# Reshaping a nanobody against a thioredoxin domain protein

The target was a thioredoxin domain-containing protein from Bacteroidota: MILKTTIGAVLIASAAWFSLESASEIDATTSFQSTQLIRLFEGGAELETPALRVGTAIGDLAPEIALNNPKGKPMNLSDLRGQLVLIDFWASWCGPCRRENPNVVNAYKKYKKAKFRSAEGFEVYSVSLDSDVDRWQAAIKKDKLEWKWHVSDLKRWNSEAAAVYGVNSIPMSFLIDENGVIVAKNLRGFELHRQIDQHVESF

The starting binder was a nanobody (VHH) of 115 residues: QVQLQESGGGLVQAGGSLRLSCAVSGISVSDYNIYWYRQAPGKQRELVAIIFNGDYKSYADSAKGRFTISRDNTKNTVYLQMDNLKPEDTAVYYCNADTDEDDYWGQGTQVTVSS

The two are predicted to dock like this:
């Protein structure tokens, strides 16, 4: 099977009347022999790879989070591949977060019972901007955040995860699909339920 | 055994009003979240309104300002008051109860809004 090569041929004419600059700025995402292939940013043409750019925009592969739970156990975001995941940035000291937490609990209870069209299930992955493990755990208990995935580096606004995700205020959230791809952002209230519900096949 | 039964649908002219009822047995409506969904012909089901067990209420953008969800604990019934109805509101409306163990659905009630 010759995947290689059409490589060169088509590509020569490619840059005919388009600027060379256009072609060059996306070569980083395409390969090897196909680095010269025309790369399109829109539907209709496929980049050389499924082009899962790591980033925080809708359609990006969500950056890894590898932080510990309150007991010091590593809890990696990538361990949730296959699930529809709500990544929820919050803190025990954040009044608006605490007011939203009952809504997140309601969504968790409803959608953990759902069958999804593509995902295996629904999970919440909570990233806390707390600096005190005892206050963090107390808020988890008080607000009934009864899912497994709670992480923090205990650094408040010096959190590496918050920086990588571009989180400058909380509450802030990202919904990622079974492949780790961001499909929605900043979900609160009704919109949280609506966005998860769109993925449901049945209950 | 939990059962939900919708009623109150029908044919109404655009600009009119209807009040849907979801009569519930087997659980108390005050203890659980109750949802209204709708499904138009050939469309996927969509969430319209939620009343949470603390009587907190939330609505889809298409329903805000026109629809009101409420509950009557003495009749164990949840209502969807629909005002200023539009042809786009034509659908089968379903109520759904989210219990600790399972979700329960009614059979649906047809709402038809003529232009």
């Amino acid at each position: 099977m010759i995947l290689k090569t059409t490589i060169g041929a088509v590509l020569i004419a490619s840059a005919a009347w388009f600027s060379l600059e256009s072609a060059s700025e996306i070569d980083a995402t395409t390969s090897f022999q196909s680095t010269q292939l025309i790369r399109l940013f829109e539907g209709g043409a496929e980049l050389e790879t499924p082009a899962l750019r790591v980033g925080t925009a809708i359609g990006d592969l969500a950056p890894e989070i590898a932080l510990n739970n309150p007991k010091g156990k590593p809890m990696n975001l990538s361990d949730l591949r296959g699930q529809l995941v709500l990544i929820d940035f919050w803190a025990s000291w954040c009044g608006p977060c605490r007011r939203e937490n009952p809504n997140v609990v309601n969504a968790y209870k409803k959608y953990k019972k759902a069958k999804f069209r593509s995902a295996e299930g629904f999970e919440v992955y909570s990233v806390s901007l707390d600096s005190d493990v005892d206050r963090w755990q107390a808020a988890i208990k008080k607000d009934k955040l009864e899912w497994k995935w709670h992480v923090s580096d205990l650094k408040r606004w010096n959190s590496e995860a918050a920086a990588v995700y571009g989180v400058n205020s909380i509450p802030m959230s990202f919904l990622i699909d079974e492949n780790g791809v961001i499909v929605a952002k900043n979900l609160r209230g009704f919109e949280l339920h609506r966005q998860i519900d769109q993925h449901v096949e049945s209950f | 055994q939990v059962q939900l039964q919708e009623s109150g649908g029908g044919l109404v002219q655009a600009g009119g009003s209807l009040r849907l009822s979801c009569a519930v047995s087997g659980i108390s409506v005050s203890d659980y979240n109750i949802y209204w969904y709708r499904q138009a012909p050939g469309k996927q089901r969509e969430l319209v309104a939620i009343i949470f067990n603390g009587d907190y209420k939330s609505y889809a953008d298409s329903a805000k300002g026109r629809f009101t969800i409420s509950r009557d604990n003495t009749k164990n019934t949840v209502y969807l008051q629909m005002d200023n109805l539009k042809p786009e509101d034509t659908a089968v409306y379903y109520c759904n109860a989210d219990t600790d163990e399972d979700d329960y659905w009614g059979q649906g009630t047809q709402v038809t809004v003529s232009s």

Numbering runs sequentially along each chain and follows no antibody scheme. Every structure and outcome here was predicted by a computer model of the interface, and none was measured.

The site was mostly helical. One stretch of the target offered N103, N106 and the lysine-rich run of K109, K110, Y111, K112 and K113. Another supplied F190, H193, R194 and D197, followed by V200 and F203 in a loop.

In the starting design, the binder's CDR3 faced the lysines, while CDR1 and CDR2 reached target N106. Binder L47, I50, S58 and A60 gathered around target F190, framework residues Y37 and R45 engaged target D197, and binder W105 lay against target F203.

## CDR1 and its neighbors

Trial 1 combined N33S/F52L. Binder N33, in CDR1, had hydrogen-bonded to target N106, and F52, in CDR2, had rested against target N106 and H193. Computed binding went up, and both substitutions were carried forward. Serine kept the hydrogen bond, leucine lay against target N103 and N106, and binder Y35 gained contact with target H193. Removing the phenyl ring may have made room for that tyrosine, although the pairing left the credit undivided.

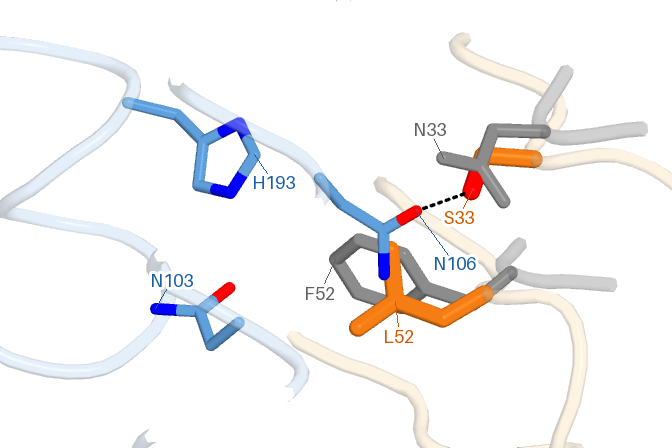
N33S/F52L near target N103, N106 and H193, with old side chains in gray, new ones in orange and target residues in blue. In every panel, a dashed line is a polar contact in that particular model; the text follows the consensus of the predictions, so the two can differ.

Trial 2 made Y35S/N96W. In the best design so far, CDR1 residue Y35 touched target K110 and H193, while N96 in CDR3 hydrogen-bonded to the same lysine. Predicted affinity fell sharply, and the pair was dropped. The model could not place the binder reliably, so there were no new contacts to read. Losing the tyrosine ring, crowding the lysine with tryptophan, or both could have been responsible.

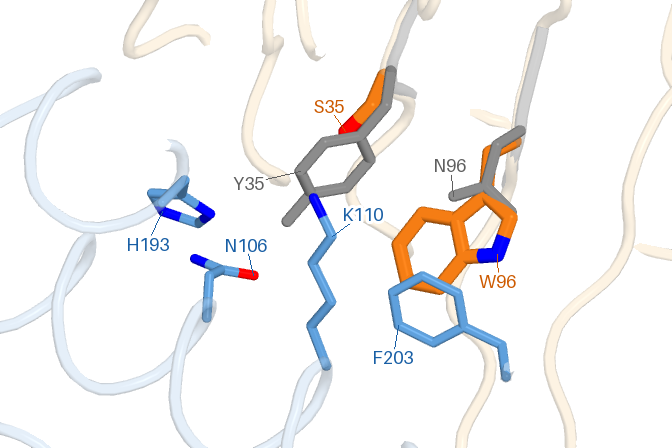
Y35S/N96W with target N106, K110, H193 and F203.

Trial 3 changed that tyrosine alone, with Y35V replacing the ring that met target K110 and H193. The substitution was computed to be strongly unfavorable, and again no dependable binding arrangement emerged. Valine is hydrophobic but short and branched, so the position probably needed the reach, flat face or hydroxyl of tyrosine.

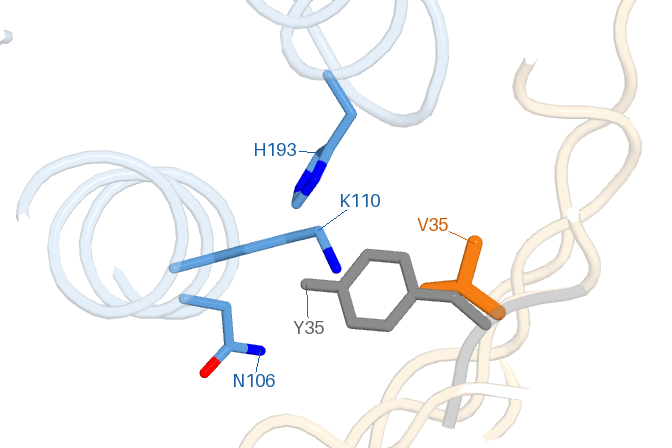
Y35V beside target N106, K110 and H193.

In trial 4, Y35I/D100R altered the same tyrosine along with a CDR3 aspartate that only grazed target K109. Computed binding went down steeply, leaving the binder's placement uncertain. Isoleucine likely shared valine's shortcomings. An arginine beside the target's lysines might have added repulsion, but its share could not be separated.

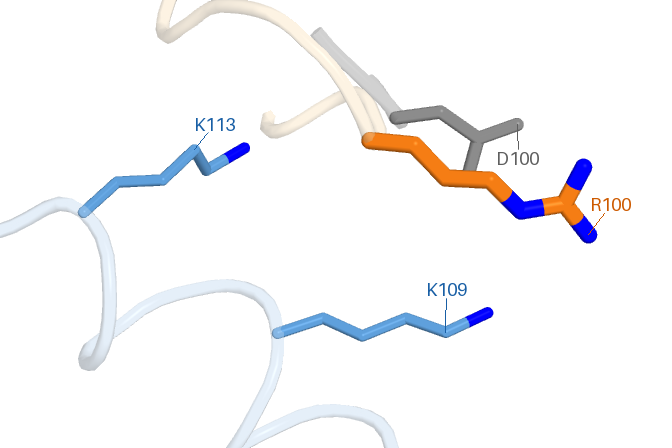
D100R near target K109 and K113, with the variant laid onto the earlier design's pose.

## CDR3 and the rim of the interface

Trial 5 introduced T99N in CDR3, where threonine had formed a backbone hydrogen bond with target K113. Predicted affinity rose, making this the best design so far. The backbone bond remained, and the changes appeared elsewhere. Binder Y35 gained a hydrogen bond to target H193, binder Q44 bonded to the backbone of target Q198, and binder D98 formed a salt bridge with target K110. Meanwhile, binder S33 lost its bond to target N106, L52 its contact with target N103, and D103 its salt bridge to target K113. Asparagine allows different backbone shapes from the branched threonine, so it may have helped by letting the loop settle differently.

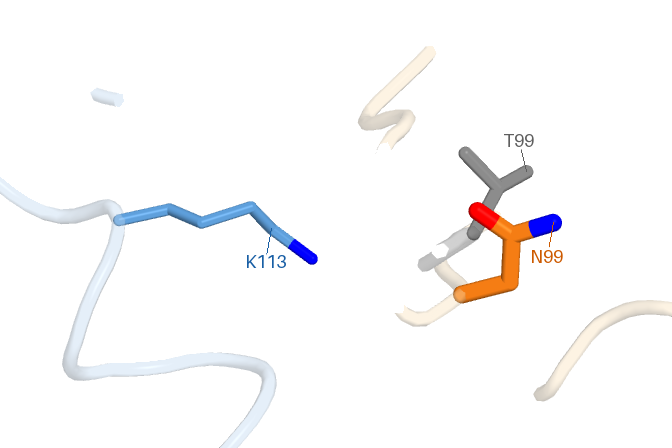
T99N next to target K113.

Trial 6 tested N53D, at a CDR2 position with no lasting contact with the target. Computed binding stayed about the same, and N53 was retained. The aspartate found no partner either, suggesting that extra negative charge did little this far from the lysines.

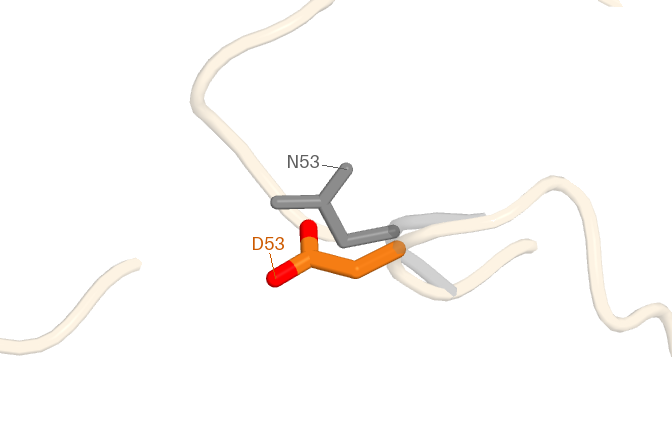
N53D, with no target residue close enough to be drawn.

Trial 7 made D100V/D102N in CDR3. By now, binder D100 lay against target K109 and formed a salt bridge with it, while D102 just brushed target K113. The pair was computed to be highly unfavorable. Valine still touched K109 but could not pair with its charge, and binder N102 made a backbone hydrogen bond to K113. Removing acidic groups beside a cluster of lysines was a plausible cause, though either substitution could have dominated.

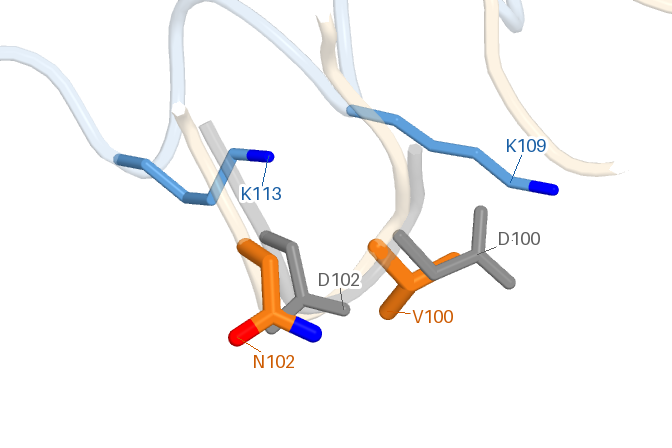
D100V/D102N with target K109 and K113.

Trial 8 was S28T, at a CDR1 serine that made no consistent contact with the target. Predicted affinity hardly moved, so the serine stayed. Threonine was equally unengaged, and its added methyl group presumably had no target surface to meet.

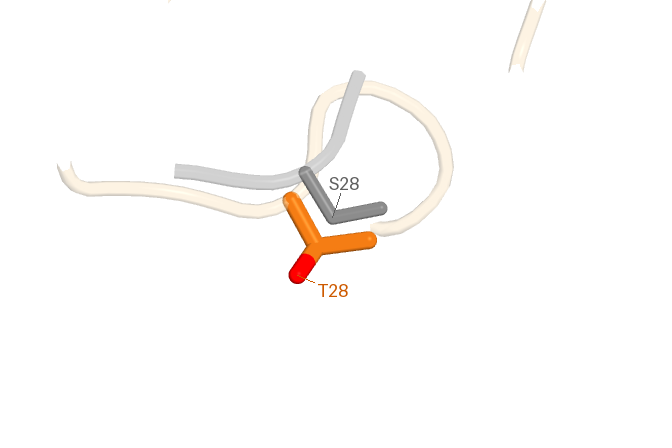
S28T, with no target residue near enough to show.

Trial 9 used D100N to change only the aspartate that paired with target K109. Computed binding went down. Asparagine stayed against K109 and hydrogen-bonded to target K112, and binder D102 gained a backbone bond to target K113. However, the salt bridge to K109 was gone, as was the one between binder D98 and target K110. Because asparagine is close to aspartate in size, the result pointed to a role for the charge at position 100.

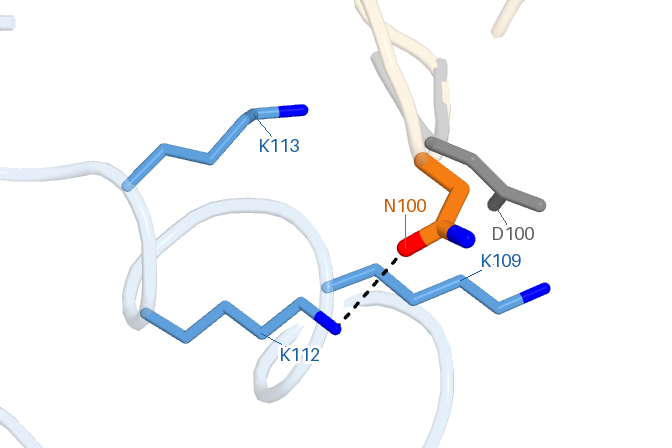
D100N among target K109, K112 and K113.

## Around target F190, F203 and the lysines

Trial 10, Y59F, removed the hydroxyl from a CDR2 tyrosine that only skimmed target F190. The change was computed to be roughly neutral and was not kept. Phenylalanine made the same glancing contact, so the hydroxyl seemed dispensable. Binder Q44 also lost its bond to the backbone of target Q198, apparently at little cost.

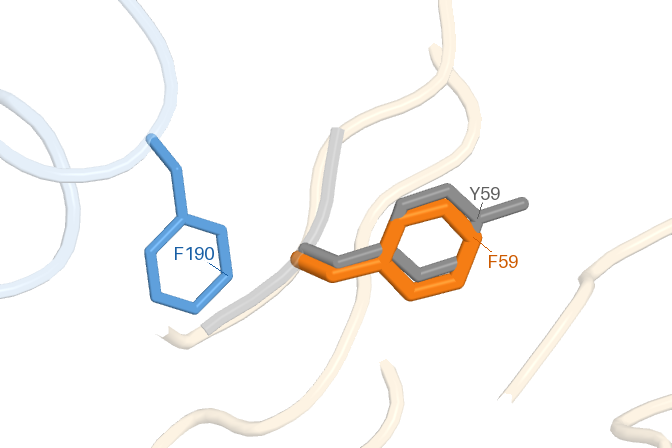
Y59F near target F190.

Trial 11 combined Y59L/D98Y. Binder Y59 sat at the edge of target F190, while D98 in CDR3 leaned on target K110 and formed salt bridges with it and target K113. Predicted affinity fell a long way, and the model settled on no trustworthy complex. Putting a bulky ring where a small acid had fitted between lysines was the likelier problem, but leucine at 59 was never tested alone.

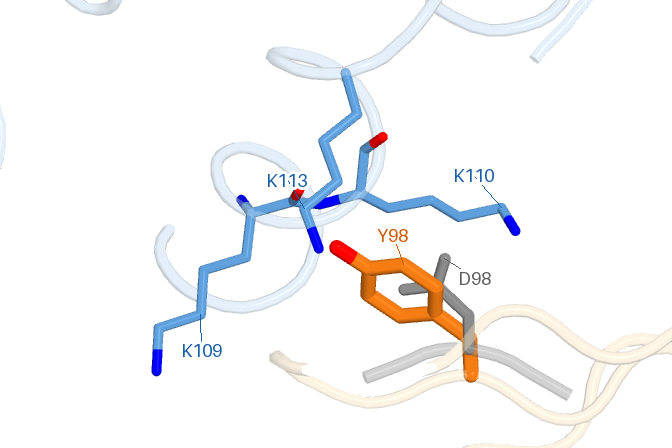
D98Y with target K109, K110 and K113.

Trial 12 made L52V/D103Y. Binder L52 touched target N106, and binder D103, in CDR3, paired with target K110 while resting against target F203. Computed binding dropped markedly. Valine still reached N106. The tyrosine lay against target K113 and F203 and hydrogen-bonded to the latter's backbone, and binder D102 added a backbone bond to K113. These contacts may have been a poor trade for the salt bridge to K110, although the shorter side chain at 52 could also have contributed.

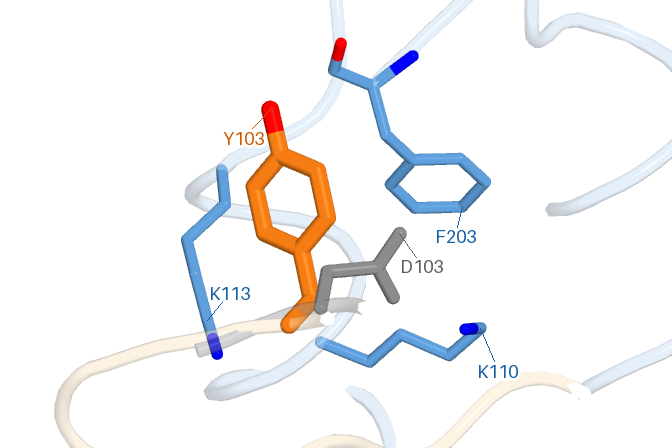
D103Y beside target K110, K113 and F203.

## The CDRs along the target's helices

Trial 13 tried S33N/D98N, restoring the original residue at 33, where serine now barely reached target N106, and neutralizing the aspartate that bridged target K110 and K113. Predicted affinity fell. Binder N33 hydrogen-bonded to N106, and N98 stayed against K110 without the salt bridges. Binder D102 gained a backbone bond to K113, while Y35 lost its packing against target H193. Either the missing charge or the disturbed tyrosine could have explained the decline.

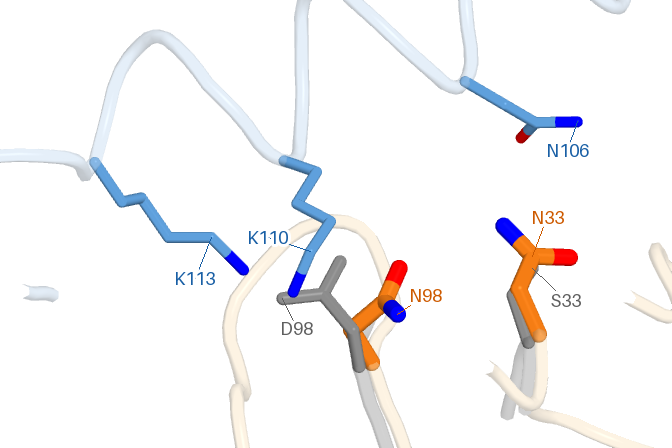
S33N/D98N with target N106, K110 and K113.

In trial 14, D98E kept the charge of the residue bridging target K110 and K113 but lengthened it by a methylene group. This was computed to be very unfavorable. Glutamate touched both lysines yet kept a salt bridge only with K113. Binder D102 gained its backbone bond to K113, and Q44 lost its bond to target Q198. Negative charge was evidently not enough, and the longer side chain probably fitted the space poorly.

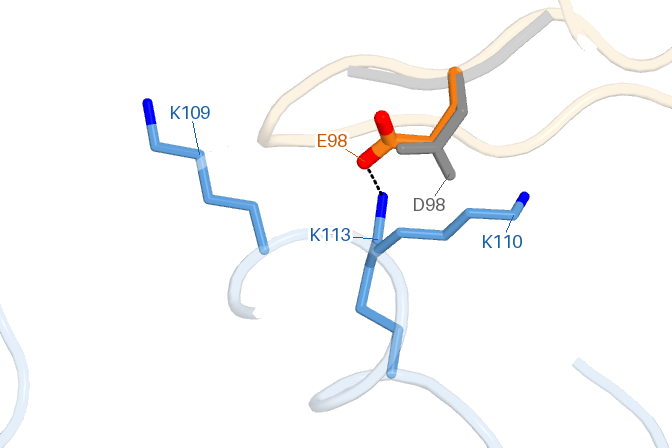
D98E among target K109, K110 and K113.

Trial 15 changed CDR2 with I50L/L52N. Binder I50 sat against target F190 and H193, and L52 against target N106. Computed binding went down heavily, and no reliable complex was available to inspect. Leucine's different branching may have spoiled the fit against the target's rings, or asparagine may have been too polar to replace leucine at 52.

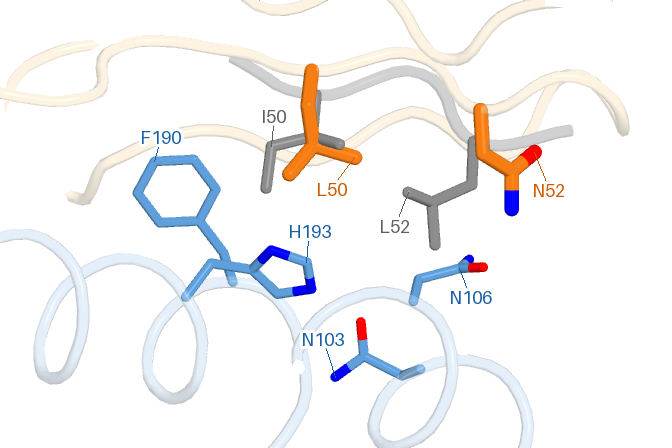
I50L/L52N with target N103, N106, F190 and H193.

Trial 16 paired Y35D/D100E. Binder Y35 lay against target K110 and H193 and hydrogen-bonded to the histidine, while D100 held its salt bridge to target K109. A large fall in predicted affinity followed, with the binder's position unresolved, as it had been for every replacement of Y35. Losing the ring was probably sufficient, so the trial said little about glutamate at 100.

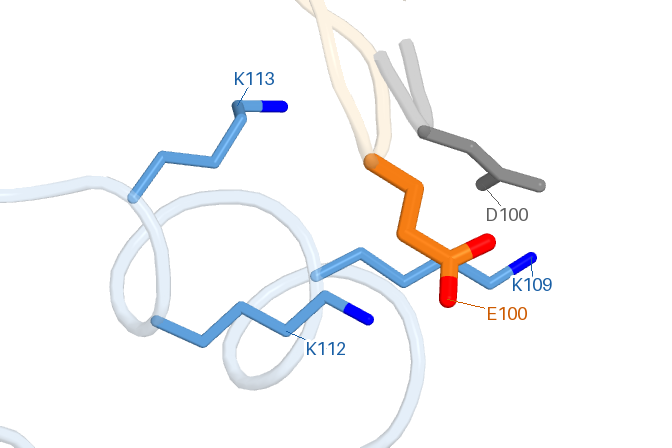
D100E near target K109, K112 and K113, with the variant overlaid on the earlier design's pose.

Trial 17 brought together N53D/D98N. Binder N53 had no stable partner, whereas D98 formed salt bridges with target K110 and K113. Computed binding was essentially unchanged, and the pair was not adopted. N98 remained against K110, binder S33 regained its bond to target N106, D102 made a backbone bond to K113, and Q44 let go of target Q198. Since N53D alone had been neutral, the charge at 98 looked dispensable, unless the new acid at 53 compensated for it. That also cast suspicion on S33N in trial 13.

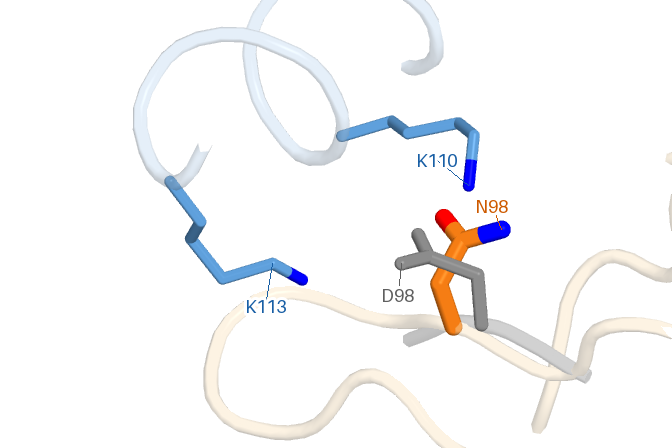
D98N next to target K110 and K113.

Trial 18 made Y56S/D98T. Binder Y56, in CDR2, lightly touched target G189, and D98 still bridged target K110 and K113. Predicted affinity rose, and both substitutions were kept. S56 had no persistent target contact, while T98 rested against K110 and hydrogen-bonded to K113. Binder S33 recovered its bond to target N106, and Q44 lost its bond to target Q198. A compact polar residue at 98 plausibly suited the space, consistent with the results for asparagine, glutamate and tyrosine. Trimming the ring at 56, however, could have supplied some or all of the gain.

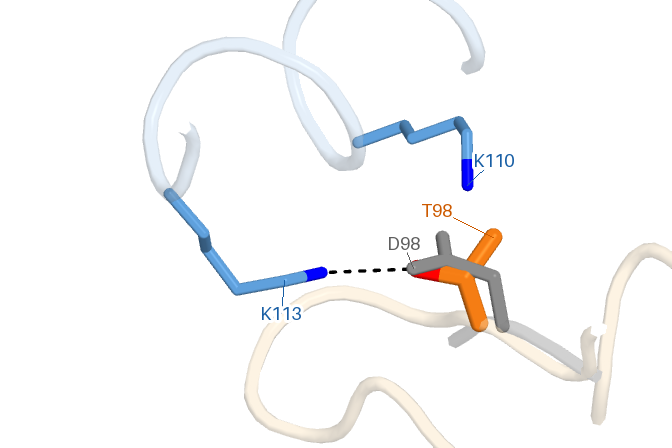
D98T beside target K110 and K113.

## The whole interface

The best design overall came from trial 18 and carried N33S/F52L/Y56S/D98T/T99N. Its computed binding was far above that of the starting nanobody, and its interface was modelled with confidence.

Its sequence was: QVQLQESGGGLVQAGGSLRLSCAVSGISVSDYSIYWYRQAPGKQRELVAIILNGDSKSYADSAKGRFTISRDNTKNTVYLQMDNLKPEDTAVYYCNATNDEDDYWGQGTQVTVSS

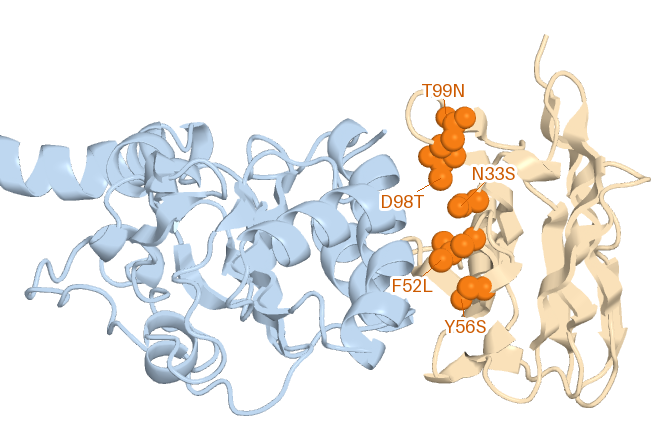
The whole final complex, with the target in pale blue, the binder in pale orange and side chains that differ from the start as orange spheres.

The predictions most clearly favored keeping tyrosine at binder position 35, where it spanned target K110 and H193. Nearby, they favored S33 and L52 as a pair facing target N106. Binder L47, I50, S58 and A60 covered target F190, Y37 and R45 met target D197, and W105 lay against target F203. Of that supporting group only I50 was varied, and never alone, so the case for keeping it rested mostly on modelled contacts.

Along the target's lysines, the predictions favored short side chains with charge in particular places: aspartate at binder 100 for target K109 and, less certainly, aspartate at binder 103 for target K110. Asparagine was preferred to threonine at 99. Position 98 appeared to need a compact polar residue, with or without a charge, and did best as threonine alongside S56.

The changes to avoid, by these predictions, were shrinking Y35, lengthening or enlarging residue 98, and neutralizing D100, along with the pairs I50L/L52N and L52V/D103Y. Conservative substitutions at binder 28, 53 and 59 offered no clear gain. A new hydrogen bond was also a poor guide on its own, since the backbone bond from binder 102 to target K113 appeared repeatedly without any rise in predicted affinity.